The target was a DUF302 domain-containing protein from Thiohalobacter, and the sequence used may be just one domain of it. The site lay where a helix near the start of the chain met the helix and short tail at its end. The binder was a nanobody (VHH) of 122 residues. No affinities were measured: every structure and every verdict on binding described here was a computed prediction.

Target sequence: MDDDITSVKDSFVSALEGRNYTIVNILDVQRALENRGIEAEPIVLVEFINLSKAYLVTTSDKRFELFAPLRAAIFGEQDGVRLLILRPKFIGDTLGQEHLSDPARAVLKEFDRDLRDVAETVRNGGF

Starting nanobody: QVQLQESGGGSVQPGGSLTLSCAASGYTDSILRIGWFRQAPGKENEGVAAIYIGNGYATYADSVKGRFTISRDNAKDTVYLRMNSLKPEDTAIYYCASRLYDGSGPGAYKYWGQGTQVTVSS

Residues are numbered sequentially along each chain, not by an antibody scheme. On the target, the early helix presented Ser11, Ser14, Ala15, Glu17, Gly18 and Arg19, followed by Asn20 in a loop. The late helix presented Asp117, Glu120 and Thr121, and the chain ended in Gly125, Gly126 and Phe127.

In the starting model, the nanobody's CDR1 rested Leu32 against the target's Arg19, while its Arg33 hydrogen-bonded to the backbone of Gly126. From CDR2, Tyr52 lay on Gly18, Tyr57 lay on Glu17, and Asn55 formed hydrogen bonds with Asn20 and the backbone of Glu17 and Gly18. From CDR3, Arg99 bonded to Thr121 and the backbone of Asp117, although it also sat near the like-charged Arg19. The nanobody's Ala50, Thr59 and Tyr109 all touched the target's Phe127.

Each candidate was a mutation of the best design so far, called the template, and was compared with it. All mutations were in the nanobody.

The first candidate, Y52W in CDR2, had weaker predicted binding. Tyr52 had lain against the target's Gly18, where the absence of a side chain lets a ring come close to the helix backbone. With tryptophan, no reliable binding arrangement emerged, so there were no new contacts to interpret. The larger indole may have been too bulky for so close an approach. The starting design remained the template.

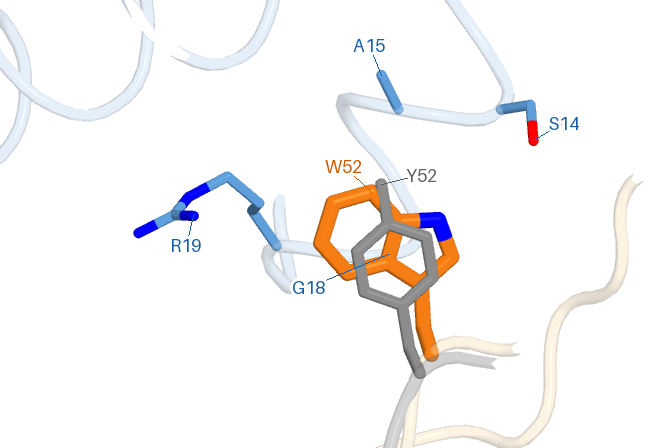
Y52W beside the target's Ser14, Ala15, Gly18 and Arg19, with the old side chain in gray, the new one in orange and target residues in blue. Throughout, dashed lines are the polar contacts of just the one model drawn; the text follows the consensus of the predictions, so the two can differ.

Y57H, also in CDR2, made predicted binding stronger. Where tyrosine had touched only the target's Glu17, histidine settled against Ser14, Glu17 and Gly18 and hydrogen-bonded to Ser14. The nanobody's Thr59 gained a hydrogen bond to that serine as well. Histidine is a compact ring whose nitrogens can donate or accept hydrogen bonds, which probably suited this small, polar patch of helix. Y57H entered the template.

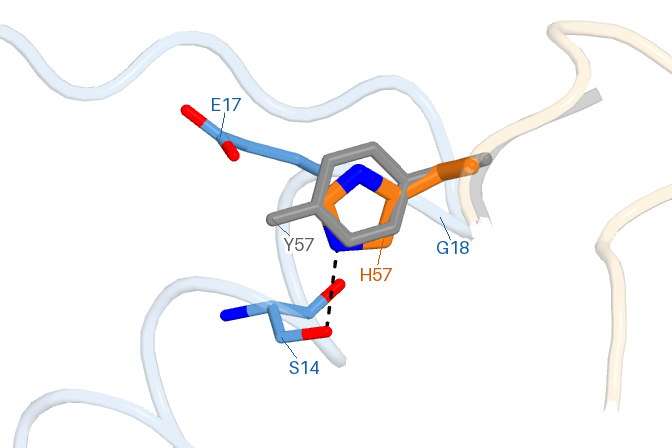
Y57H with the target's Ser14, Glu17 and Gly18.

With R33I in CDR1, predicted binding became much weaker. Arg33 had reached the backbone of the target's Gly126, a hydrogen bond that isoleucine cannot make, and the candidate could not be placed on the target with confidence. The arginine may have been tethering the target's tail in this template, and it was kept.

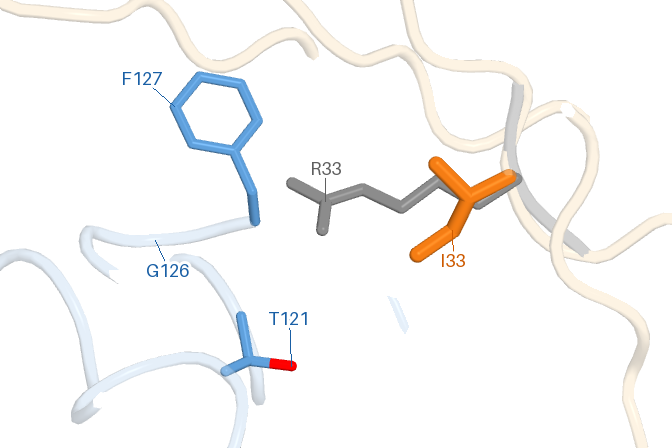
R33I laid onto the template's pose, with the target's Thr121, Gly126 and Phe127.

Predicted binding was weaker for L32F, at the neighboring CDR1 position. Leucine had rested on the target's Arg19, whereas phenylalanine lay against Asp117. Other contacts shifted too: the nanobody's Arg33 met Phe127, its Pro106 met Arg116 and Asp117, and its Arg99 no longer sat close to Arg19. Added contacts and relief from a like charge might look helpful, but they did not add up to a gain. Perhaps leucine against the hydrocarbon stem of an arginine was a better match than a ring against a carboxylate. Leu32 stayed.

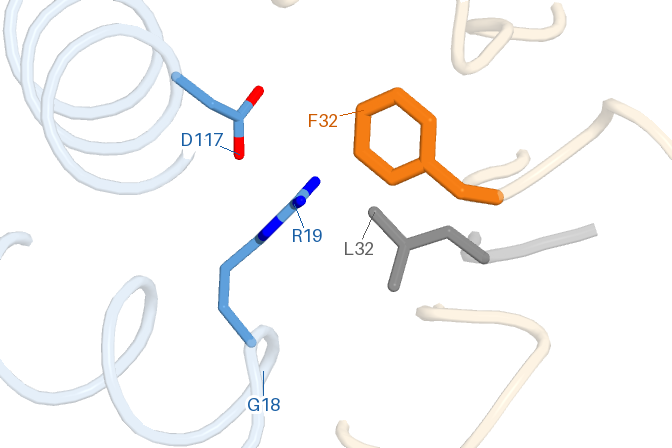
L32F among the target's Gly18, Arg19 and Asp117.

A50I, in CDR2, gave stronger predicted binding. Both alanine and isoleucine touched the target's Phe127, but isoleucine offers much more nonpolar surface and probably fitted more snugly against the ring. Around it, the nanobody's Thr59 lost contact with Phe127, its Arg99 gained a salt bridge to Glu120, and its Arg33 exchanged the hydrogen bond to Gly126 for one to Thr121. A mutation can thus keep its own partner while changing what its neighbors do. The template now carried A50I/Y57H.

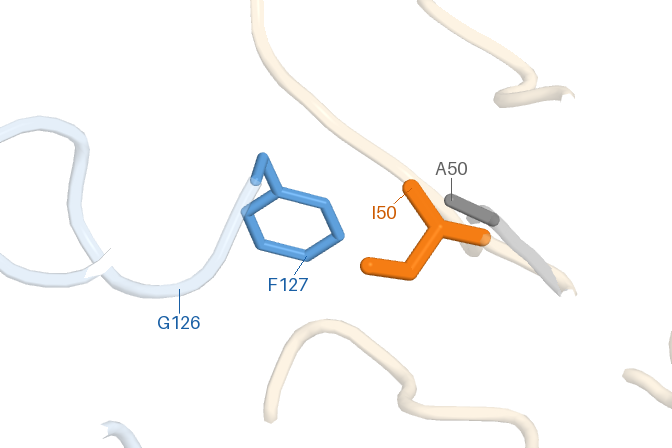
A50I next to the target's Gly126 and Phe127.

For Y109V in CDR3, predicted binding was far weaker. Tyr109 had leaned on the target's Phe127, while the short valine made no lasting contact with the target. The nanobody's framework residue Phe37 came to touch Phe127 and its Tyr101 met Arg113, but its His57 no longer lay against Ser14. Being hydrophobic was apparently not enough at position 109, where the side chain also needed reach. The mutation was dropped.

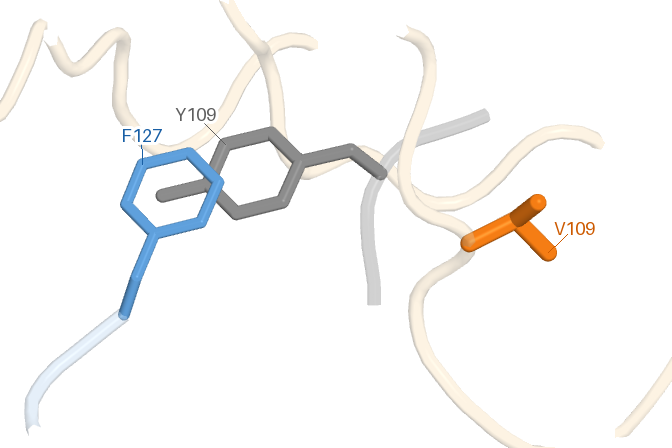
Y109V and the target's Phe127.

R33Y weakened predicted binding. In place of the arginine's hydrogen bond to the target's Thr121, tyrosine only grazed Thr121 and Arg19. The nanobody's Arg99 picked up a hydrogen bond to Thr121 and its Pro106 touched Glu120, without making up the difference. The broad ring seemed to take up room at the interface while finding no good partner, and the template was unchanged.

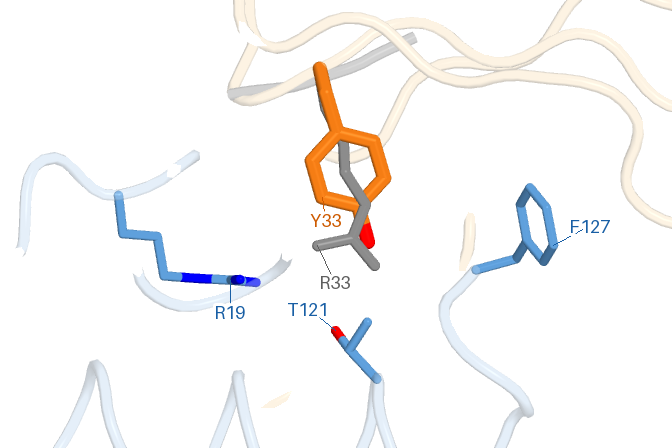
R33Y with the target's Arg19, Thr121 and Phe127.

R33I was then tried on the template containing Ile50, and predicted binding was stronger. The hydrogen bond to the target's Thr121 disappeared, and isoleucine had no persistent target contact of its own. However, the nanobody's Tyr52 now lay against Arg19 and hydrogen-bonded to it. The benefit was probably indirect: a smaller, uncharged side chain may have let Tyr52 and Arg19 come together, as the bulky tyrosine at position 33 had not.

The same mutation had sharply weakened predicted binding earlier, and the two templates differed only by A50I. One reading is that Ile50 held the target's tail well enough to make the arginine dispensable. The template became R33I/A50I/Y57H.

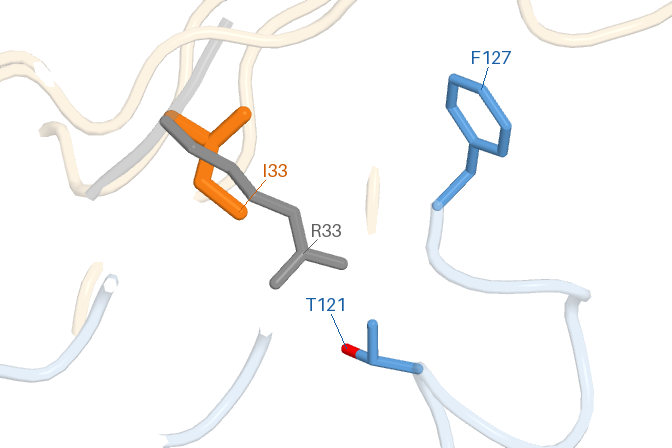
R33I with the target's Thr121 and Phe127.

Stronger predicted binding followed from T59Y in CDR2. Threonine had offered a hydrogen bond to the target's Ser14. Tyrosine spread across Ser14, Gly125, Gly126 and Phe127, and hydrogen-bonded to Ser11 and the backbone of Gly125. Elsewhere, the nanobody's Phe37 gained contact with Phe127, and its Arg99 bonded to the backbone of Asp117. Glycines leave a flat, exposed stretch of backbone that suits an aromatic ring, and this ring spanned the early helix and the tail, plausibly tying the two parts of the site together. The template advanced to R33I/A50I/Y57H/T59Y.

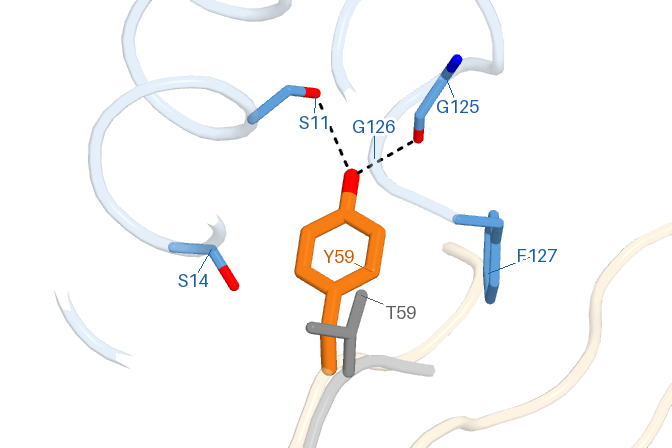
T59Y with the target's Ser11, Ser14, Gly125, Gly126 and Phe127.

Y109I left predicted binding much weaker. Like valine before it, isoleucine failed to maintain the tyrosine's contact with the target's Phe127 or to find another. The nanobody's Pro106 touched Glu120, while its Arg99 lost the bond to the backbone of Asp117. A slightly longer branched side chain was evidently still no substitute for the ring, so Tyr109 was retained.

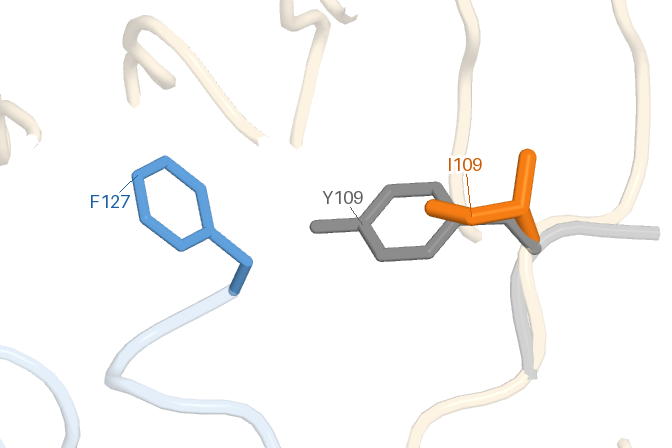
Y109I and the target's Phe127.

G105R, in CDR3, left predicted binding about the same. Neither glycine nor arginine made steady contact with the target, and the only addition was a contact between the nanobody's Pro106 and Asp117. Although the late helix carried acidic residues, the new positive charge paired with none of them, which probably explained its lack of effect. It was not adopted.

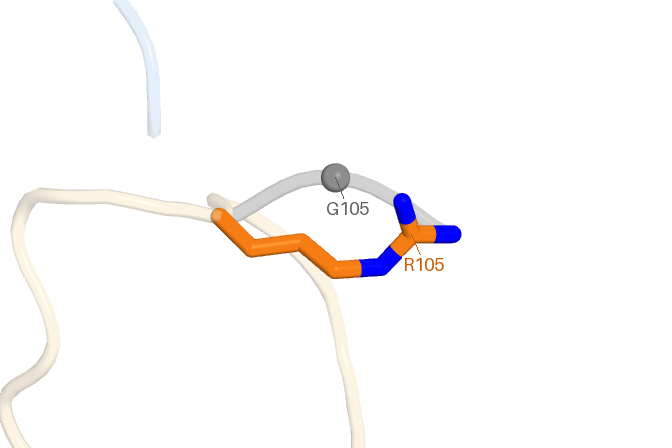
G105R with the old binder laid onto the new pose and no target residue close enough to be drawn.

Predicted binding was far weaker with Y52L. By this stage Tyr52 covered the target's Gly18 and Arg19 and hydrogen-bonded to the latter. Leucine has neither a flat face nor a hydroxyl, and the modelling found no dependable pose for the candidate. Together with the tryptophan result, this suggested that the position needed something close to tyrosine's size and shape, though these candidates could not separate the value of the ring from that of the hydroxyl. Tyr52 stayed.

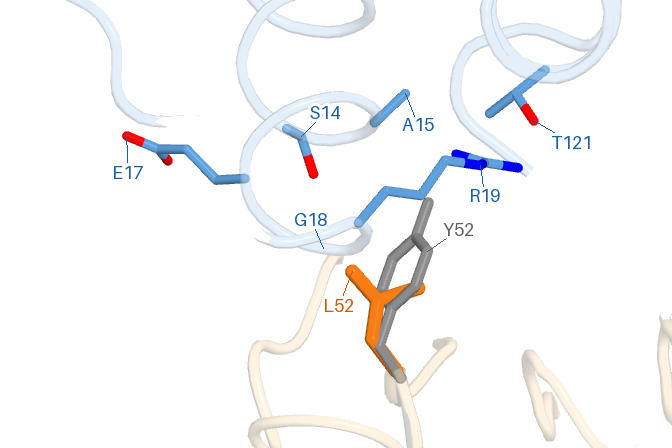
Y52L laid onto the template's pose, with the target's Ser14, Ala15, Glu17, Gly18, Arg19 and Thr121.

Y59F produced essentially no change in predicted binding. Phenylalanine kept the contacts with the target's Ser14, Gly125, Gly126 and Phe127 but lost the hydrogen bonds to Ser11 and Gly125. The nanobody's Pro106 also met Glu120, and its Arg99 let go of the Asp117 backbone. Since phenylalanine is tyrosine without the hydroxyl, the comparison suggested that the ring supplied most of the benefit. Hydrogen bonds can add little when they merely replace bonds to water. The template kept Tyr59.

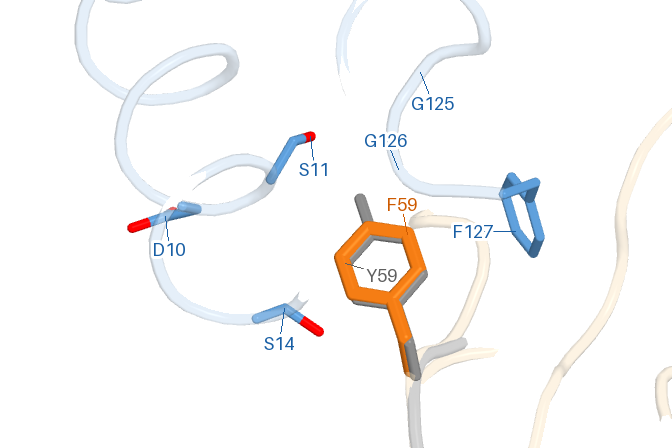
Y59F with the target's Asp10, Ser11, Ser14, Gly125, Gly126 and Phe127.

Y109K made predicted binding much weaker. The tyrosine ring beside the target's Phe127 gave way to a flexible, charged side chain, and no trustworthy complex was obtained. Lysine has length but no flat face, and its charge is costly to bury. With the valine and isoleucine results, this pointed to a need for an aromatic ring here, and the template stood.

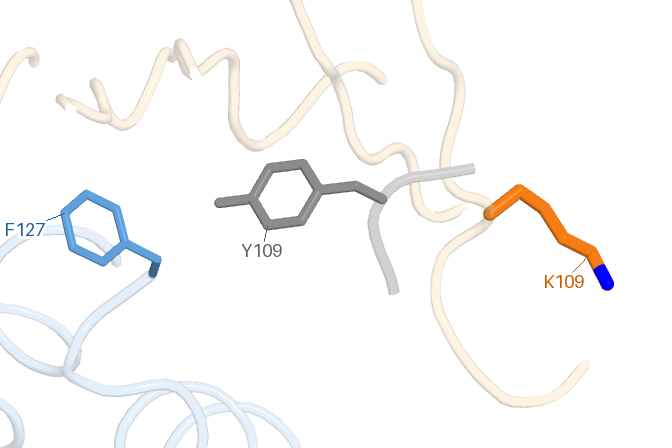
Y109K laid onto the template's pose, with the target's Phe127.

With I50G, predicted binding was again far weaker. Isoleucine had pressed against the target's Phe127, which glycine scarcely brushed. The loss spread to the nanobody's Tyr59, which gave up its contact with Ser14 and its hydrogen bonds to Ser11 and Gly125. Removing the side chain probably left a cavity and may have loosened the strand supporting Tyr59. This agreed with the earlier advantage of isoleucine over alanine, and Ile50 was kept.

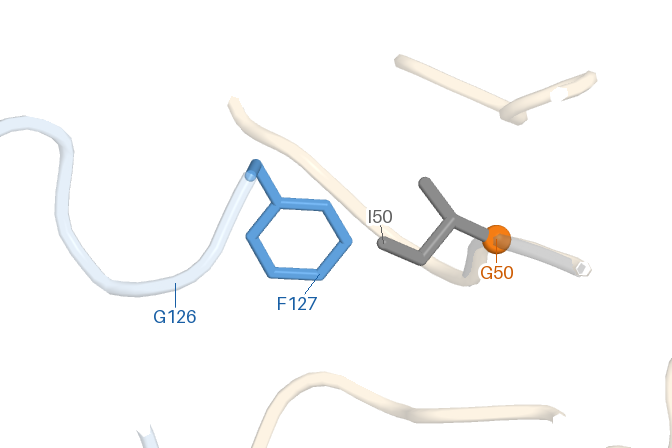
I50G next to the target's Gly126 and Phe127.

The Y59Q candidate showed weaker predicted binding. Glutamine hydrogen-bonded to the target's Ser14, much as the original threonine had, but lost tyrosine's bond to Ser11 and all its contacts with the tail. A polar side chain apparently could not replace the broad surface of the ring, and the mutation was set aside.

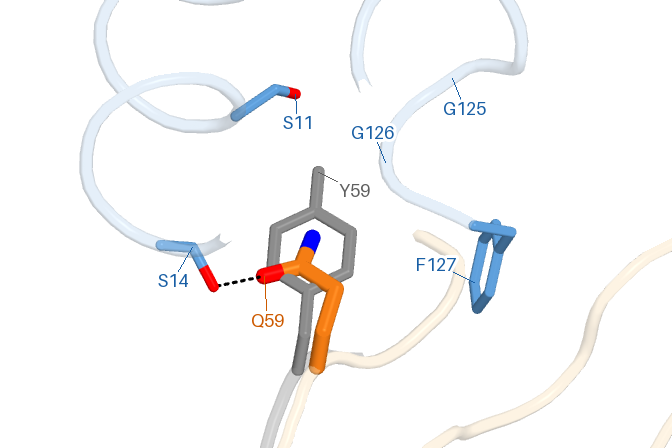
Y59Q with the target's Ser11, Ser14, Gly125, Gly126 and Phe127.

Y59L also weakened predicted binding. Leucine still touched the target's Gly126 and Phe127, but no longer reached Ser11, Ser14 or Gly125. The nanobody's framework residues Phe37 and Ala61 both lost contact with Phe127. Whereas glutamine had held only the helix, leucine held only the tail, which supported the idea that spanning both mattered. Tyr59 remained.

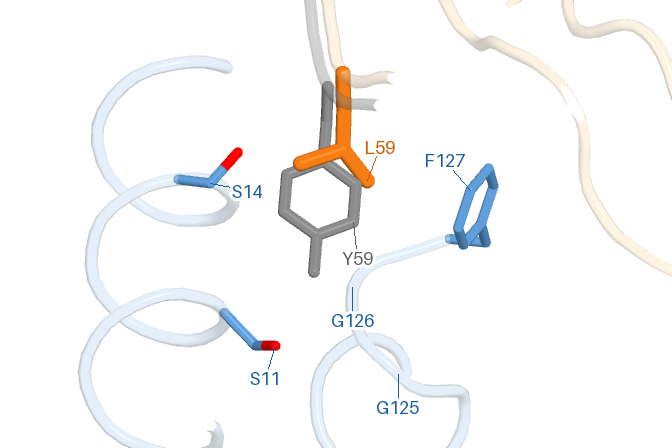
Y59L with the target's Ser11, Ser14, Gly125, Gly126 and Phe127.

For Y59I, predicted binding was much weaker. Isoleucine touched only the target's Ser14, with neither tyrosine's hydrogen bonds nor its hold on the tail. It lacked even the polar link that glutamine had made, which may account for the larger loss. The template was left as it was.

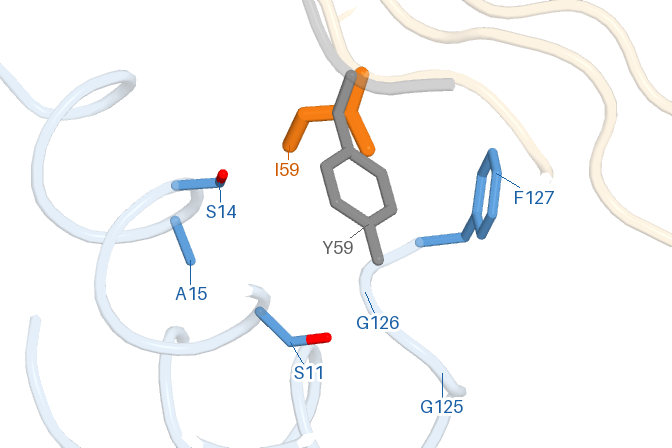
Y59I with the target's Ser11, Ser14, Ala15, Gly125, Gly126 and Phe127.

The best design overall was therefore R33I/A50I/Y57H/T59Y. Its predicted binding was far stronger than that of the starting nanobody, and its interface was modelled with confidence.

Final nanobody: QVQLQESGGGSVQPGGSLTLSCAASGYTDSILIIGWFRQAPGKENEGVAIIYIGNGHAYYADSVKGRFTISRDNAKDTVYLRMNSLKPEDTAIYYCASRLYDGSGPGAYKYWGQGTQVTVSS

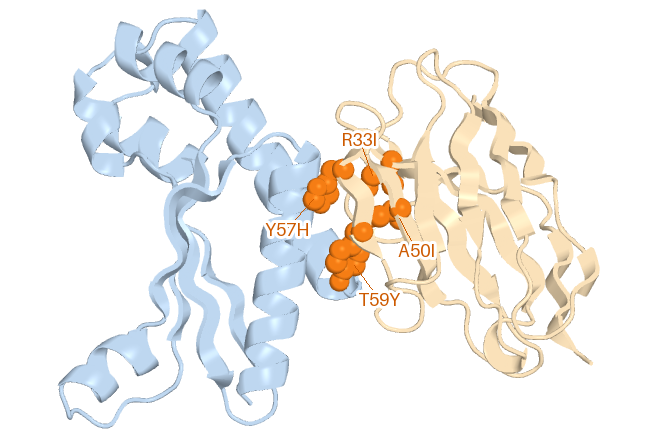
The whole final complex, with the target in pale blue, the nanobody in pale orange and the side chains that differ from the start as orange spheres.

Above all, the predictions favored a binder that enclosed the target's terminal Phe127 with nonpolar and aromatic side chains. The nanobody's Ile50, Tyr59 and Tyr109 did this, assisted by Phe37 and Ala61 of the framework. Position 50 favored hydrophobic bulk over alanine or glycine, and position 109 favored tyrosine over valine, isoleucine or lysine. Position 59 called for a ring, either tyrosine or phenylalanine, able to span from the target's Ser14 to its glycine-rich tail.

Along the target's early helix, the predictions favored a compact, hydrogen-bonding histidine at nanobody position 57, tyrosine at 52 over Gly18 and Arg19, and leucine at 32. The nanobody's Asn55 bonded around Glu17, Gly18 and Asn20, and its Arg99 paired with Asp117 and Thr121 despite the nearby Arg19, but neither position was varied. Position 33 favored isoleucine only once Ile50 was present. The changes to avoid, by these predictions, were larger rings at 32 and 52, tyrosine at 33, loss of the rings at 52, 59 or 109, and any shrinking of the side chain at 50 that left Phe127 poorly supported.